# Design review of a helical minibinder against a bacterial mRNA interferase

The target is a bacterial mRNA interferase, a type of enzyme that cleaves messenger RNA.

Target sequence: MRPATAEPTGIRRGDVLWINCDPSVGVEPRKTRTCVVVSNDIANEFGAAITVVPTQAFSAERRSRSYMVDLRRPRSTLDEPRVANASMIMTYDRARVVSRAGRLHTDALRALDRALSLHLGLAPP

The site combined strands, loops and a short stretch of helix. Much of it was basic, including Arg30, Lys31, Arg33, Arg62 and Arg82, with acidic spots at Glu61 and Glu80 and nonpolar surface at Trp18, Ala57 and Pro81. The starting binder had 84 residues in four helices and met this site mainly through helix 3, with helices 1 and 4 alongside.

Starting binder sequence: MTKQLERLFKRLEKLNPELFEYAKSVYDLRMKHAKTKAEREEVNDDYFDASSRVLSHKEPEENKRIVKIVKKEIEADLKRVLAQ

Co-folded model of the target and the binder:
Amino acid sequence: MRPATAEPTGIRRGDVLWINCDPSVGVEPRKTRTCVVVSNDIANEFGAAITVVPTQAFSAERRSRSYMVDLRRPRSTLDEPRVANASMIMTYDRARVVSRAGRLHTDALRALDRALSLHLGLAPP
Amino acid sequence: MTKQLERLFKRLEKLNPELFEYAKSVYDLRMKHAKTKAEREEVNDDYFDASSRVLSHKEPEENKRIVKIVKKEIEADLKRVLAQ
Repeated sequence: MRPATAEPTGIRRGDVLWINCDPSVGVEPRKTRTCVVVSNDIANEFGAAITVVPTQAFSAERRSRSYMVDLRRPRSTLDEPRVANASMIMTYDRARVVSRAGRLHTDALRALDRALSLHLGLAPP
Repeated sequence: MTKQLERLFKRLEKLNPELFEYAKSVYDLRMKHAKTKAEREEVNDDYFDASSRVLSHKEPEENKRIVKIVKKEIEADLKRVLAQ
């Protein structure tokens, strides 16, 4: 008999997690989605919450948007082609984390940093 | 239906035909009720994520647990669309 699935530990910026986004309102993500962790690692280690952006299935149309970041291999470890939606920033309690899905490599995470800065009106990183 | 979801559905059908049939029937019903491009994209995204989640958990006992969860999510979908 296998042991029960443990909750993910060691969450770091750039990890991709399955997150239970429900309950939600309006245009907020719904259901369980893959999300990229964008909170800093001090917050990730010591905080009760994590800040994330959801992913969606890749399409050329989605990729063309300035707030969408291409996560197709080799830019991430993800099994299916996806984009990260930097315009949909959410902060969730860690209890919403279901499991790991993968992680972003450095170039995707740098692209995501630029998309986040643009969306939030911050100086480019 | 997107090409990507089509591929996932074919893989899901091989892995778990019963779950596939249920997922496909509720997918079709939601698509019938979708009135906008955004609504149709949401249905495609919902079932892309549900399918990829099941397919990504390859260990038999973990897969069984994930299938049970996804079945409940699909059932909730069915209840919502039938209430419209």

All structures and changes in binding described here were computed from predicted complexes, and none was measured. Each design was made from the parent, meaning the best design up to that point, and compared with it. Mutations always refer to the binder.

Design 1. N63L replaced Asn63 in helix 4, which had no stable contact with the target. The modelled interaction got stronger, and this design became the parent. Leu63 made no stable contact either, so the interface did not explain the gain. Leucine favors helices more than asparagine does and may have steadied the binder's fold.

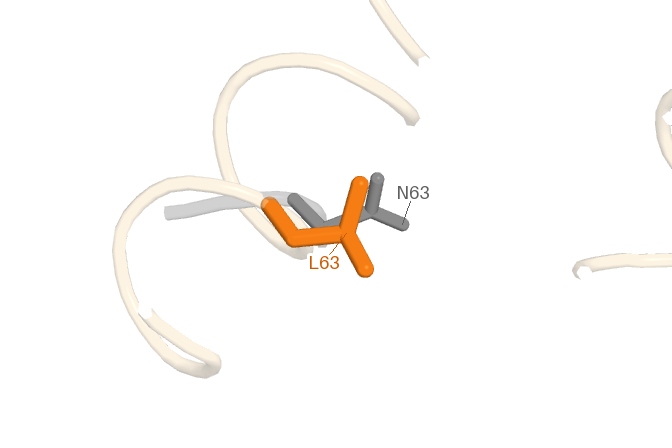
The N63L site, with no target residue near enough to draw; close-ups show the old side chain in gray, the new one in orange and target residues in blue. Each close-up shows one of several predicted models, with close polar atoms joined by dashes; the discussion ignores those that don't recur across predictions.

Design 2. Q4L changed a helix 1 glutamine that hydrogen-bonded to the backbone of target Phe58, and R80M changed a helix 4 arginine lying near target Arg30 and Lys31. Together they strengthened the modelled interaction, and both were carried forward. Leu4 rested against target Pro81, while Met80 had no lasting contact. The new nonpolar contact or relief of repulsion between positive charges could have helped, but this design alone could not separate them.

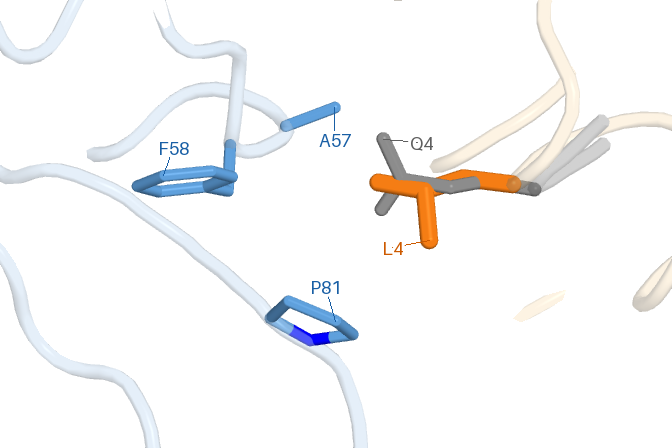
Q4L beside target Ala57, Phe58 and Pro81.

Design 3. L4Q restored glutamine in place of the leucine lying against target Pro81. The modelled interaction was essentially unchanged, and the parent kept Leu4. Gln4 recovered the hydrogen bond to the backbone of target Phe58 and also touched Pro81. Since either residue served, the preceding gain probably came from R80M, which took a positive charge away from a basic loop.

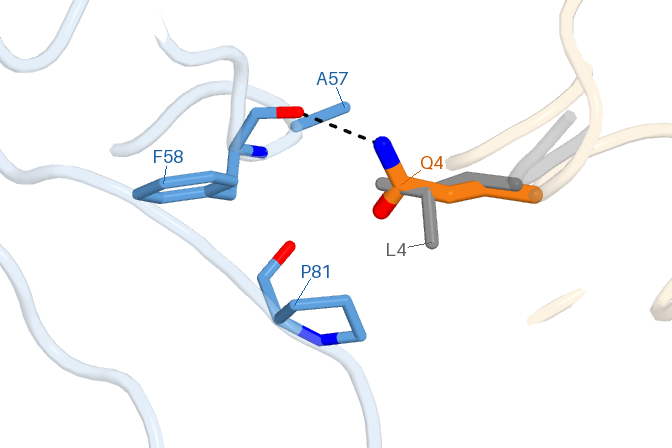
L4Q with target Ala57, Phe58 and Pro81.

Design 4. R53M replaced a helix 3 arginine that lay against target Trp18 and Thr32. The modelled interaction became much stronger, making this the new parent. Met53 touched the same residues. Around it, binder Ser52 gained contact with Trp18 and binder His57 packed against and hydrogen-bonded to target Ser99, while binder Asp45 lost its hydrogen bond to target Gln56. Methionine probably kept the long nonpolar reach of arginine without the cost of holding a positive charge against a partly hydrophobic patch near target Arg33.

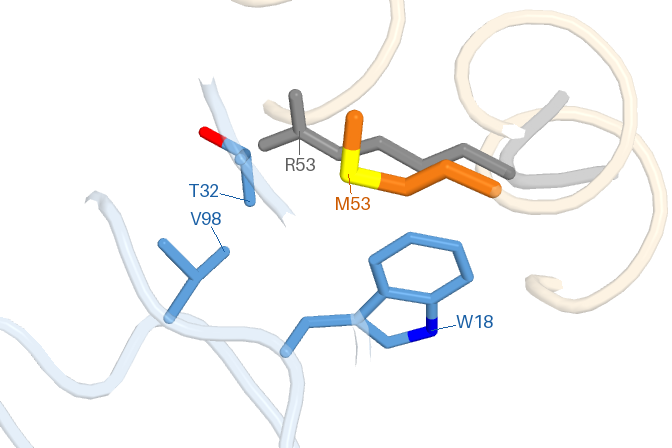
R53M among target Trp18, Thr32 and Val98.

Design 5. R7Q and L8V altered neighbors in helix 1 that both met target Glu80, Arg7 through a salt bridge and Leu8 through packing. The modelled interaction held level, and neither mutation was kept. Gln7 made no stable contact, whereas Val8 still reached Glu80. Some contacts elsewhere lapsed, including the hydrogen bond from binder Ser52 to target Arg82. The Arg7 salt bridge seemed dispensable, perhaps because binder Arg11 also paired with Glu80.

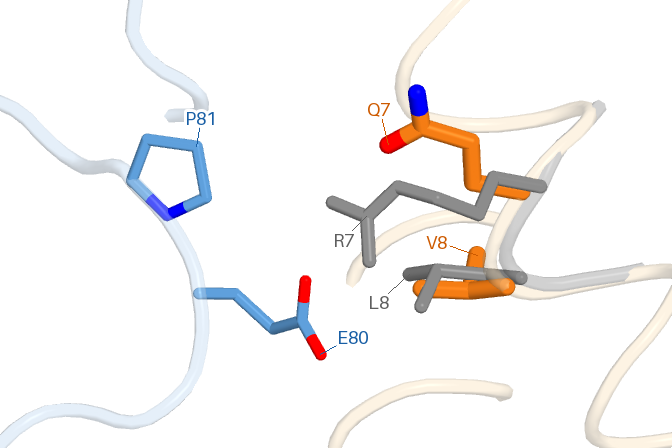
L8V and R7Q near target Glu80 and Pro81.

Design 6. R7A and R11L removed both helix 1 arginines that formed salt bridges with target Glu80. There was no real change in the modelled interaction, so the parent stood. Neither new residue held a contact, but hydrogen bonds appeared from binder Ser52 to Glu80 and from binder Asp45 to target Gln56. Either these compensated or the salt bridges were worth little, as is common for charge pairs exposed to water.

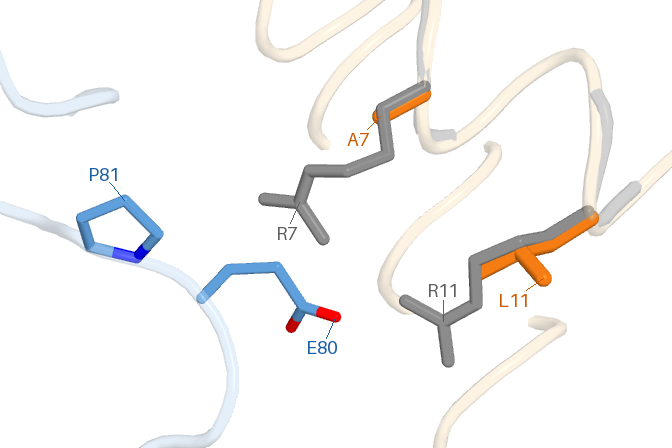
R7A and R11L with target Glu80 and Pro81.

Design 7. E73Q neutralized a helix 4 glutamate that lay against target Lys31 and hydrogen-bonded to both the side chain and backbone of target Thr32. The modelled interaction stayed about the same, and the mutation was not retained. Gln73 reproduced all of those contacts, suggesting that shape and hydrogen bonding mattered more here than charge.

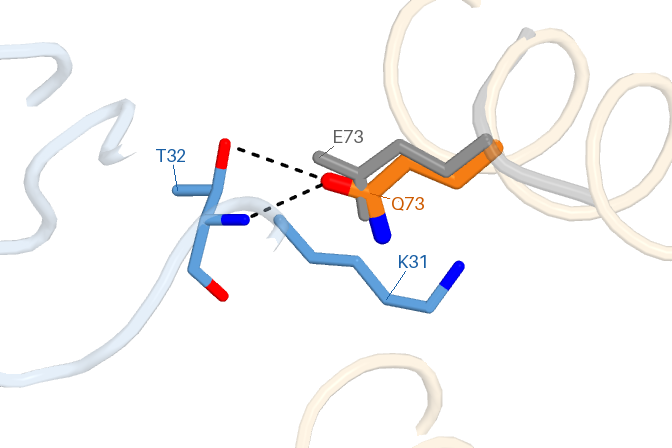
E73Q next to target Lys31 and Thr32.

Design 8. L8V, this time alone, shortened the helix 1 leucine touching target Glu80. It made no appreciable difference to the modelled interaction, and Leu8 remained. Val8 preserved the contact, although binder Ser52 again lost its hydrogen bond to target Arg82. Neither that bond nor the full length of leucine appeared essential.

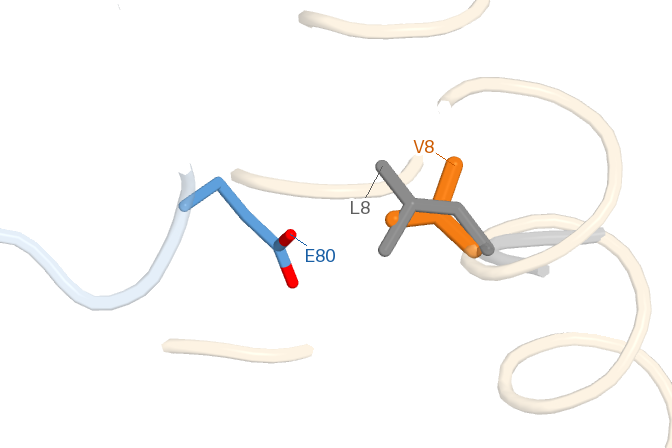
L8V beside target Glu80.

Design 9. D45W and S56F put aromatic rings into helix 3. Asp45 had formed a salt bridge with target Arg62, and Ser56 had only grazed target Trp18 and Asp79. The modelled interaction got much weaker, and the pair was discarded. Trp45 gave up the salt bridge and pressed against target Arg33, Thr55, Gln56 and Ala57, while Phe56 lay on target Asp79 and Glu80. Binder Lys58 gained a salt bridge with Asp79, but binder His57 came away from target Ser99. The bulky rings may have crowded largely polar surfaces and shifted the helix, though the blame could not be assigned to either one.

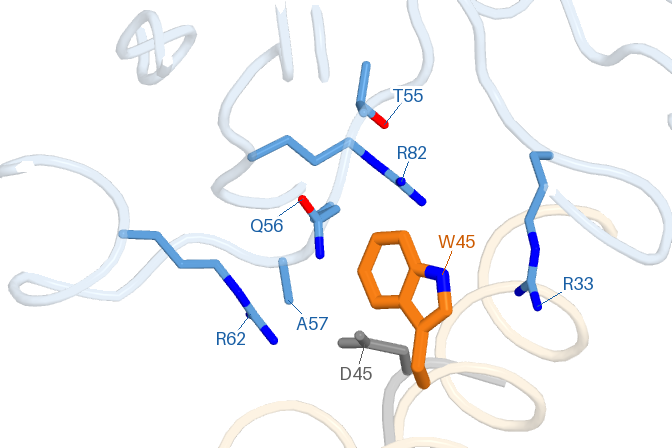
D45W among target Arg33, Thr55, Gln56, Ala57, Arg62 and Arg82.

Design 10. L4V shortened the helix 1 leucine on target Pro81. D46E lengthened a helix 3 aspartate that formed salt bridges with target Arg30 and Arg33 and lay against Lys31. A weaker modelled interaction resulted, and the parent was unchanged. Val4 lost Pro81 and only brushed target Glu80. Glu46 paired with target Arg30 and Lys31, leaving Arg33 to form a new salt bridge with binder Glu42. Either the lost proline contact or the rearranged charges could have been responsible.

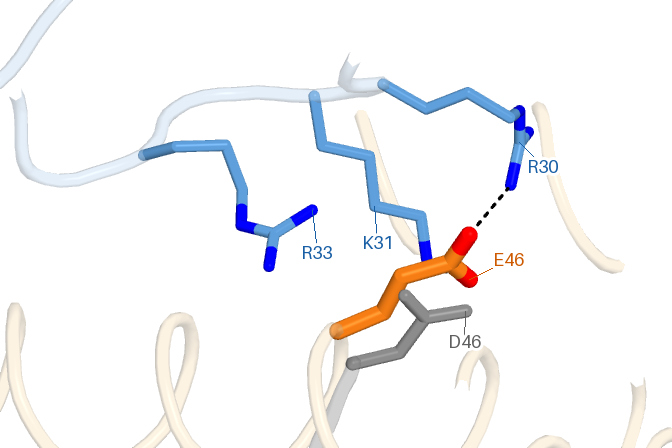
D46E with target Arg30, Lys31 and Arg33.

Design 11. D46E was combined with E73Q, changing the aspartate paired with target Arg30 and Arg33 and the glutamate bonded to target Thr32. The modelled interaction matched the parent's, and neither mutation was adopted. Gln73 again kept its contacts, while Glu46 touched target Lys31 but formed no salt bridge. Glutamate was thus tolerated at position 46, which pointed to L4V as the likelier cause of the loss in design 10. Leucine and glutamine both reached target Pro81 from position 4, and valine did not.

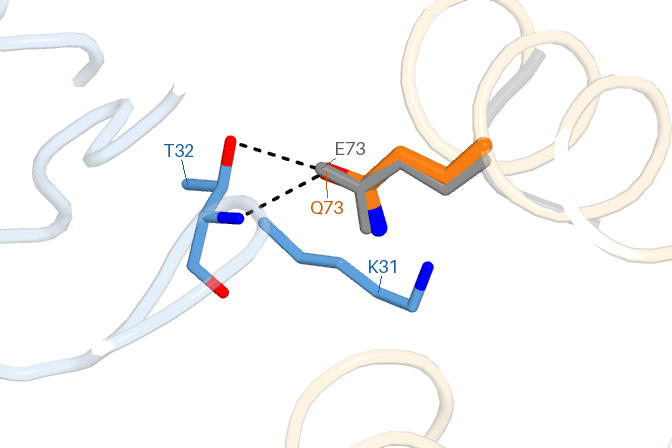
E73Q against target Lys31 and Thr32.

Design 12. I66A trimmed a helix 4 isoleucine that only skimmed target Val98. The modelled interaction was neither stronger nor weaker, so Ile66 stayed. Ala66 had no stable contact, and small adjustments elsewhere brought binder Ser56 and His57 into closer contact with target Trp18. The isoleucine probably contributed little to the interface.

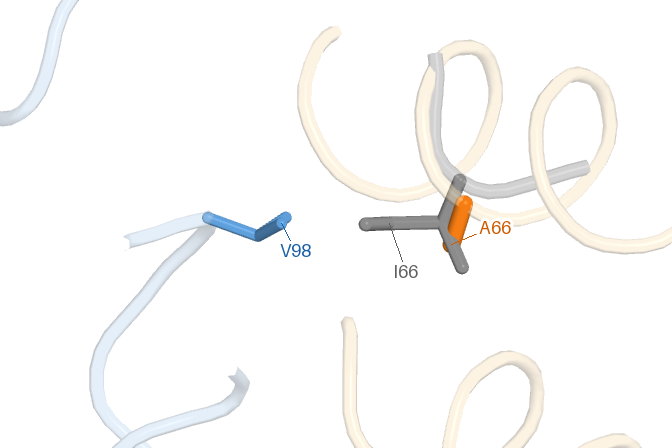
I66A near target Val98.

Design 13. L8I changed the helix 1 leucine on target Glu80, and E42D shortened a helix 3 glutamate that lay along target Arg30 and formed a salt bridge with it. The pair left the modelled interaction much as it was and went no further. Ile8 still touched Glu80, but Asp42 scarcely reached Arg30, and binder Phe48 lost contact with target Arg82. Position 42 may have needed no precise pairing, since binder Asp46 also served Arg30.

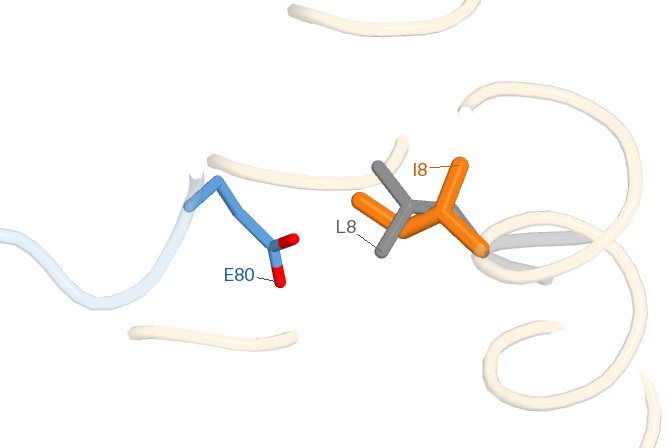
L8I beside target Glu80.

Design 14. R7W exchanged a helix 1 arginine, salt-bridged to target Glu80, for tryptophan. No meaningful shift in the modelled interaction followed, and the parent kept Arg7. The ring found no stable partner, and binder Arg11 also lost its salt bridge to Glu80. As in design 6, binder Ser52 and Asp45 gained hydrogen bonds. The tolerance of glutamine, alanine and tryptophan suggested that position 7 was peripheral.

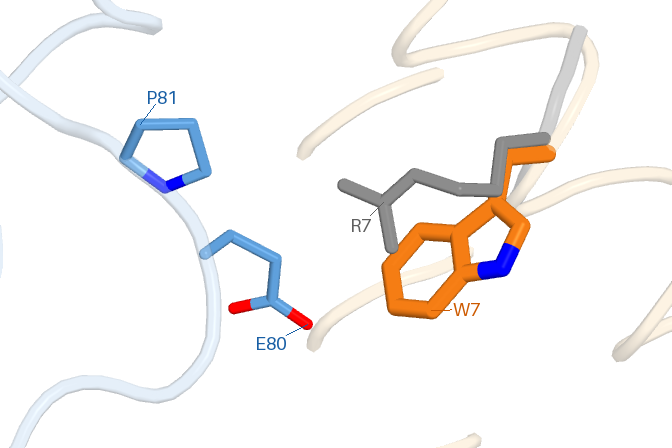
R7W with target Glu80 and Pro81.

Design 15. M53L changed the helix 3 methionine on target Trp18 and Thr32, and R65K changed a helix 4 arginine that hydrogen-bonded to the backbone of target Val98. The modelled interaction came out about even, and the parent was retained. Leu53 covered both Trp18 and Thr32, while Lys65 lost the hydrogen bond and made only slight contact with Val98. Position 53 apparently accepted another sizeable nonpolar side chain in place of methionine.

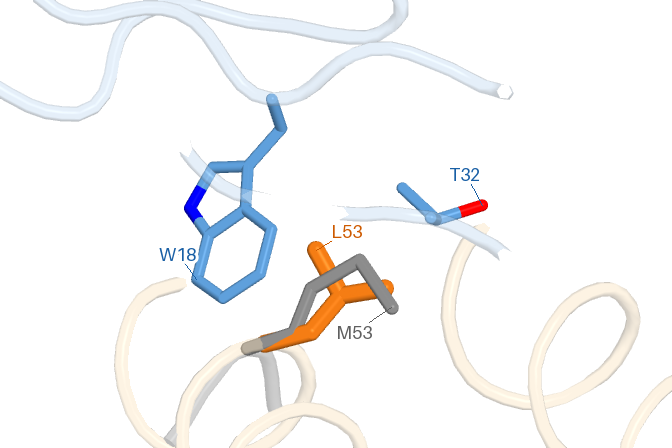
M53L against target Trp18 and Thr32.

Design 16. D45E lengthened the helix 3 aspartate paired with target Arg62, and S56T added a methyl group to the serine at the margin of target Trp18 and Asp79. The modelled interaction remained comparable, and neither was carried forward. Glu45 kept the salt bridge, touched target Gln56 and hydrogen-bonded to the backbone of target Ala57, while Thr56 rested on Asp79. Set against design 9, this suggested that modest, polar substitutions fitted where the pair of rings had not, although the extra contacts brought no predicted gain.

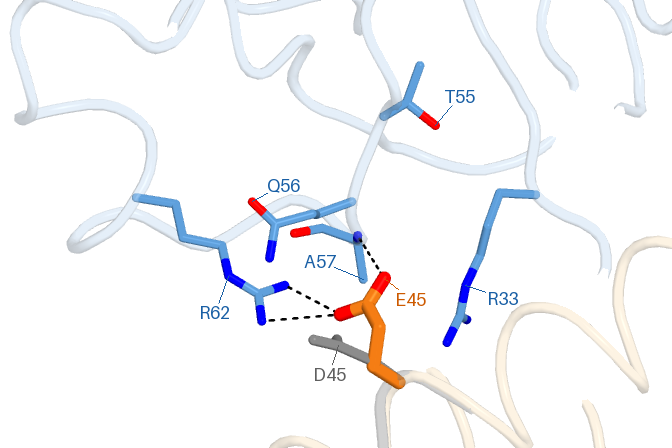
D45E among target Arg33, Thr55, Gln56, Ala57 and Arg62.

Design 17. E41S replaced a helix 3 glutamate that sat near the like charge of target Glu61. The modelled interaction showed little change, and Glu41 remained. Ser41 removed that clash and hydrogen-bonded to target Arg62. The repulsion may have been mild to begin with, as binder Lys37 and target Arg62 offered positive charge nearby.

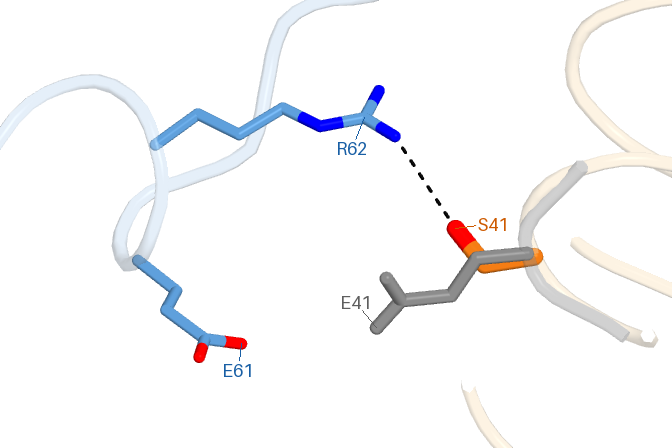
E41S near target Glu61 and Arg62.

Design 18. H57S replaced the histidine in the loop after helix 3, which touched and hydrogen-bonded to target Ser99. The modelled interaction was practically unaffected, and the parent again stood. Ser57 had no stable contact. The His57 contacts that arose in design 4 therefore probably accompanied that gain without causing it, and their loss was unlikely to explain design 9.

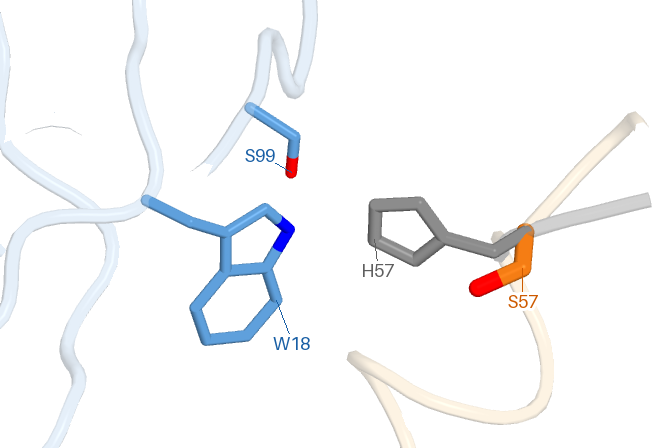
H57S with target Trp18 and Ser99.

Design 19. M53T put a short, polar residue in place of the helix 3 methionine on target Trp18 and Thr32. This weakened the modelled interaction greatly, and Met53 was kept. Thr53 still touched Trp18 but no longer reached Thr32. It probably left the patch underfilled, and its branched side chain also suits a helix poorly. Reach alone was evidently not enough, since arginine had touched both residues; methionine and leucine combined reach with an uncharged, nonpolar side chain.

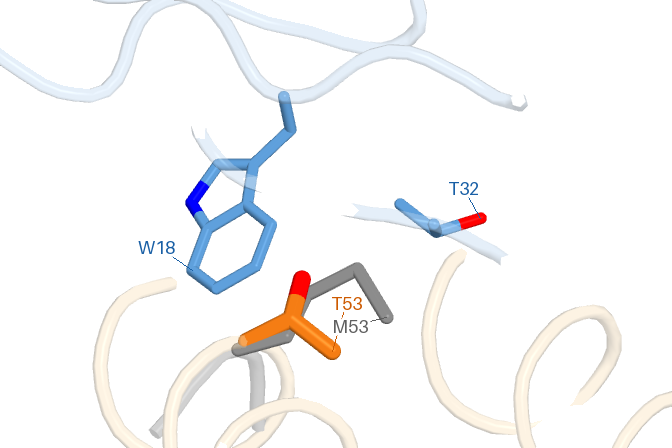
M53T beside target Trp18 and Thr32.

The best design overall was design 4, carrying Q4L, R53M, N63L and R80M. Its modelled interaction was much stronger than that of the starting binder, and its interface was predicted with confidence.

Final binder sequence: MTKLLERLFKRLEKLNPELFEYAKSVYDLRMKHAKTKAEREEVNDDYFDASSMVLSHKEPEELKRIVKIVKKEIEADLKMVLAQ

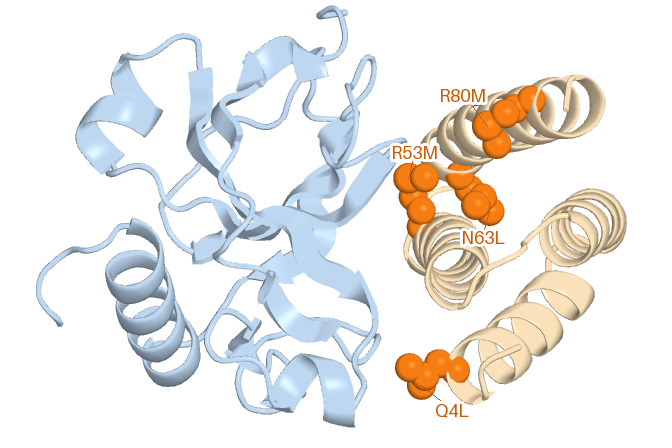
The whole final complex, with the target in pale blue, the binder in pale orange and the side chains that differ from the start as orange spheres.

Above all, the predictions favored a sizeable nonpolar residue, methionine or leucine, at binder position 53 to cover target Trp18 and Thr32. They also favored leucine at position 63, possibly for the fold, and apparently a neutral residue at position 80 and a side chain long enough to reach target Pro81 at position 4.

The basic part of the site was met by binder acids: Glu42 and Asp46 at target Arg30, Asp45 at Arg62, Asp49 at Arg33 and Arg82, and Asp77 at Lys31. Positions 42, 45 and 46 accepted either acid, and position 73 hydrogen-bonded to target Thr32 as glutamate or glutamine. Binder Phe48, Asp49 and Asp77 were never varied, so their importance was untested, while positions 7, 8, 11, 41, 57, 65 and 66 tolerated the changes tried. The predictions argued against arginine or threonine at position 53, against large aromatic rings at 45 and 56 together, and probably against valine at position 4 and positive charge facing target Arg30 and Lys31.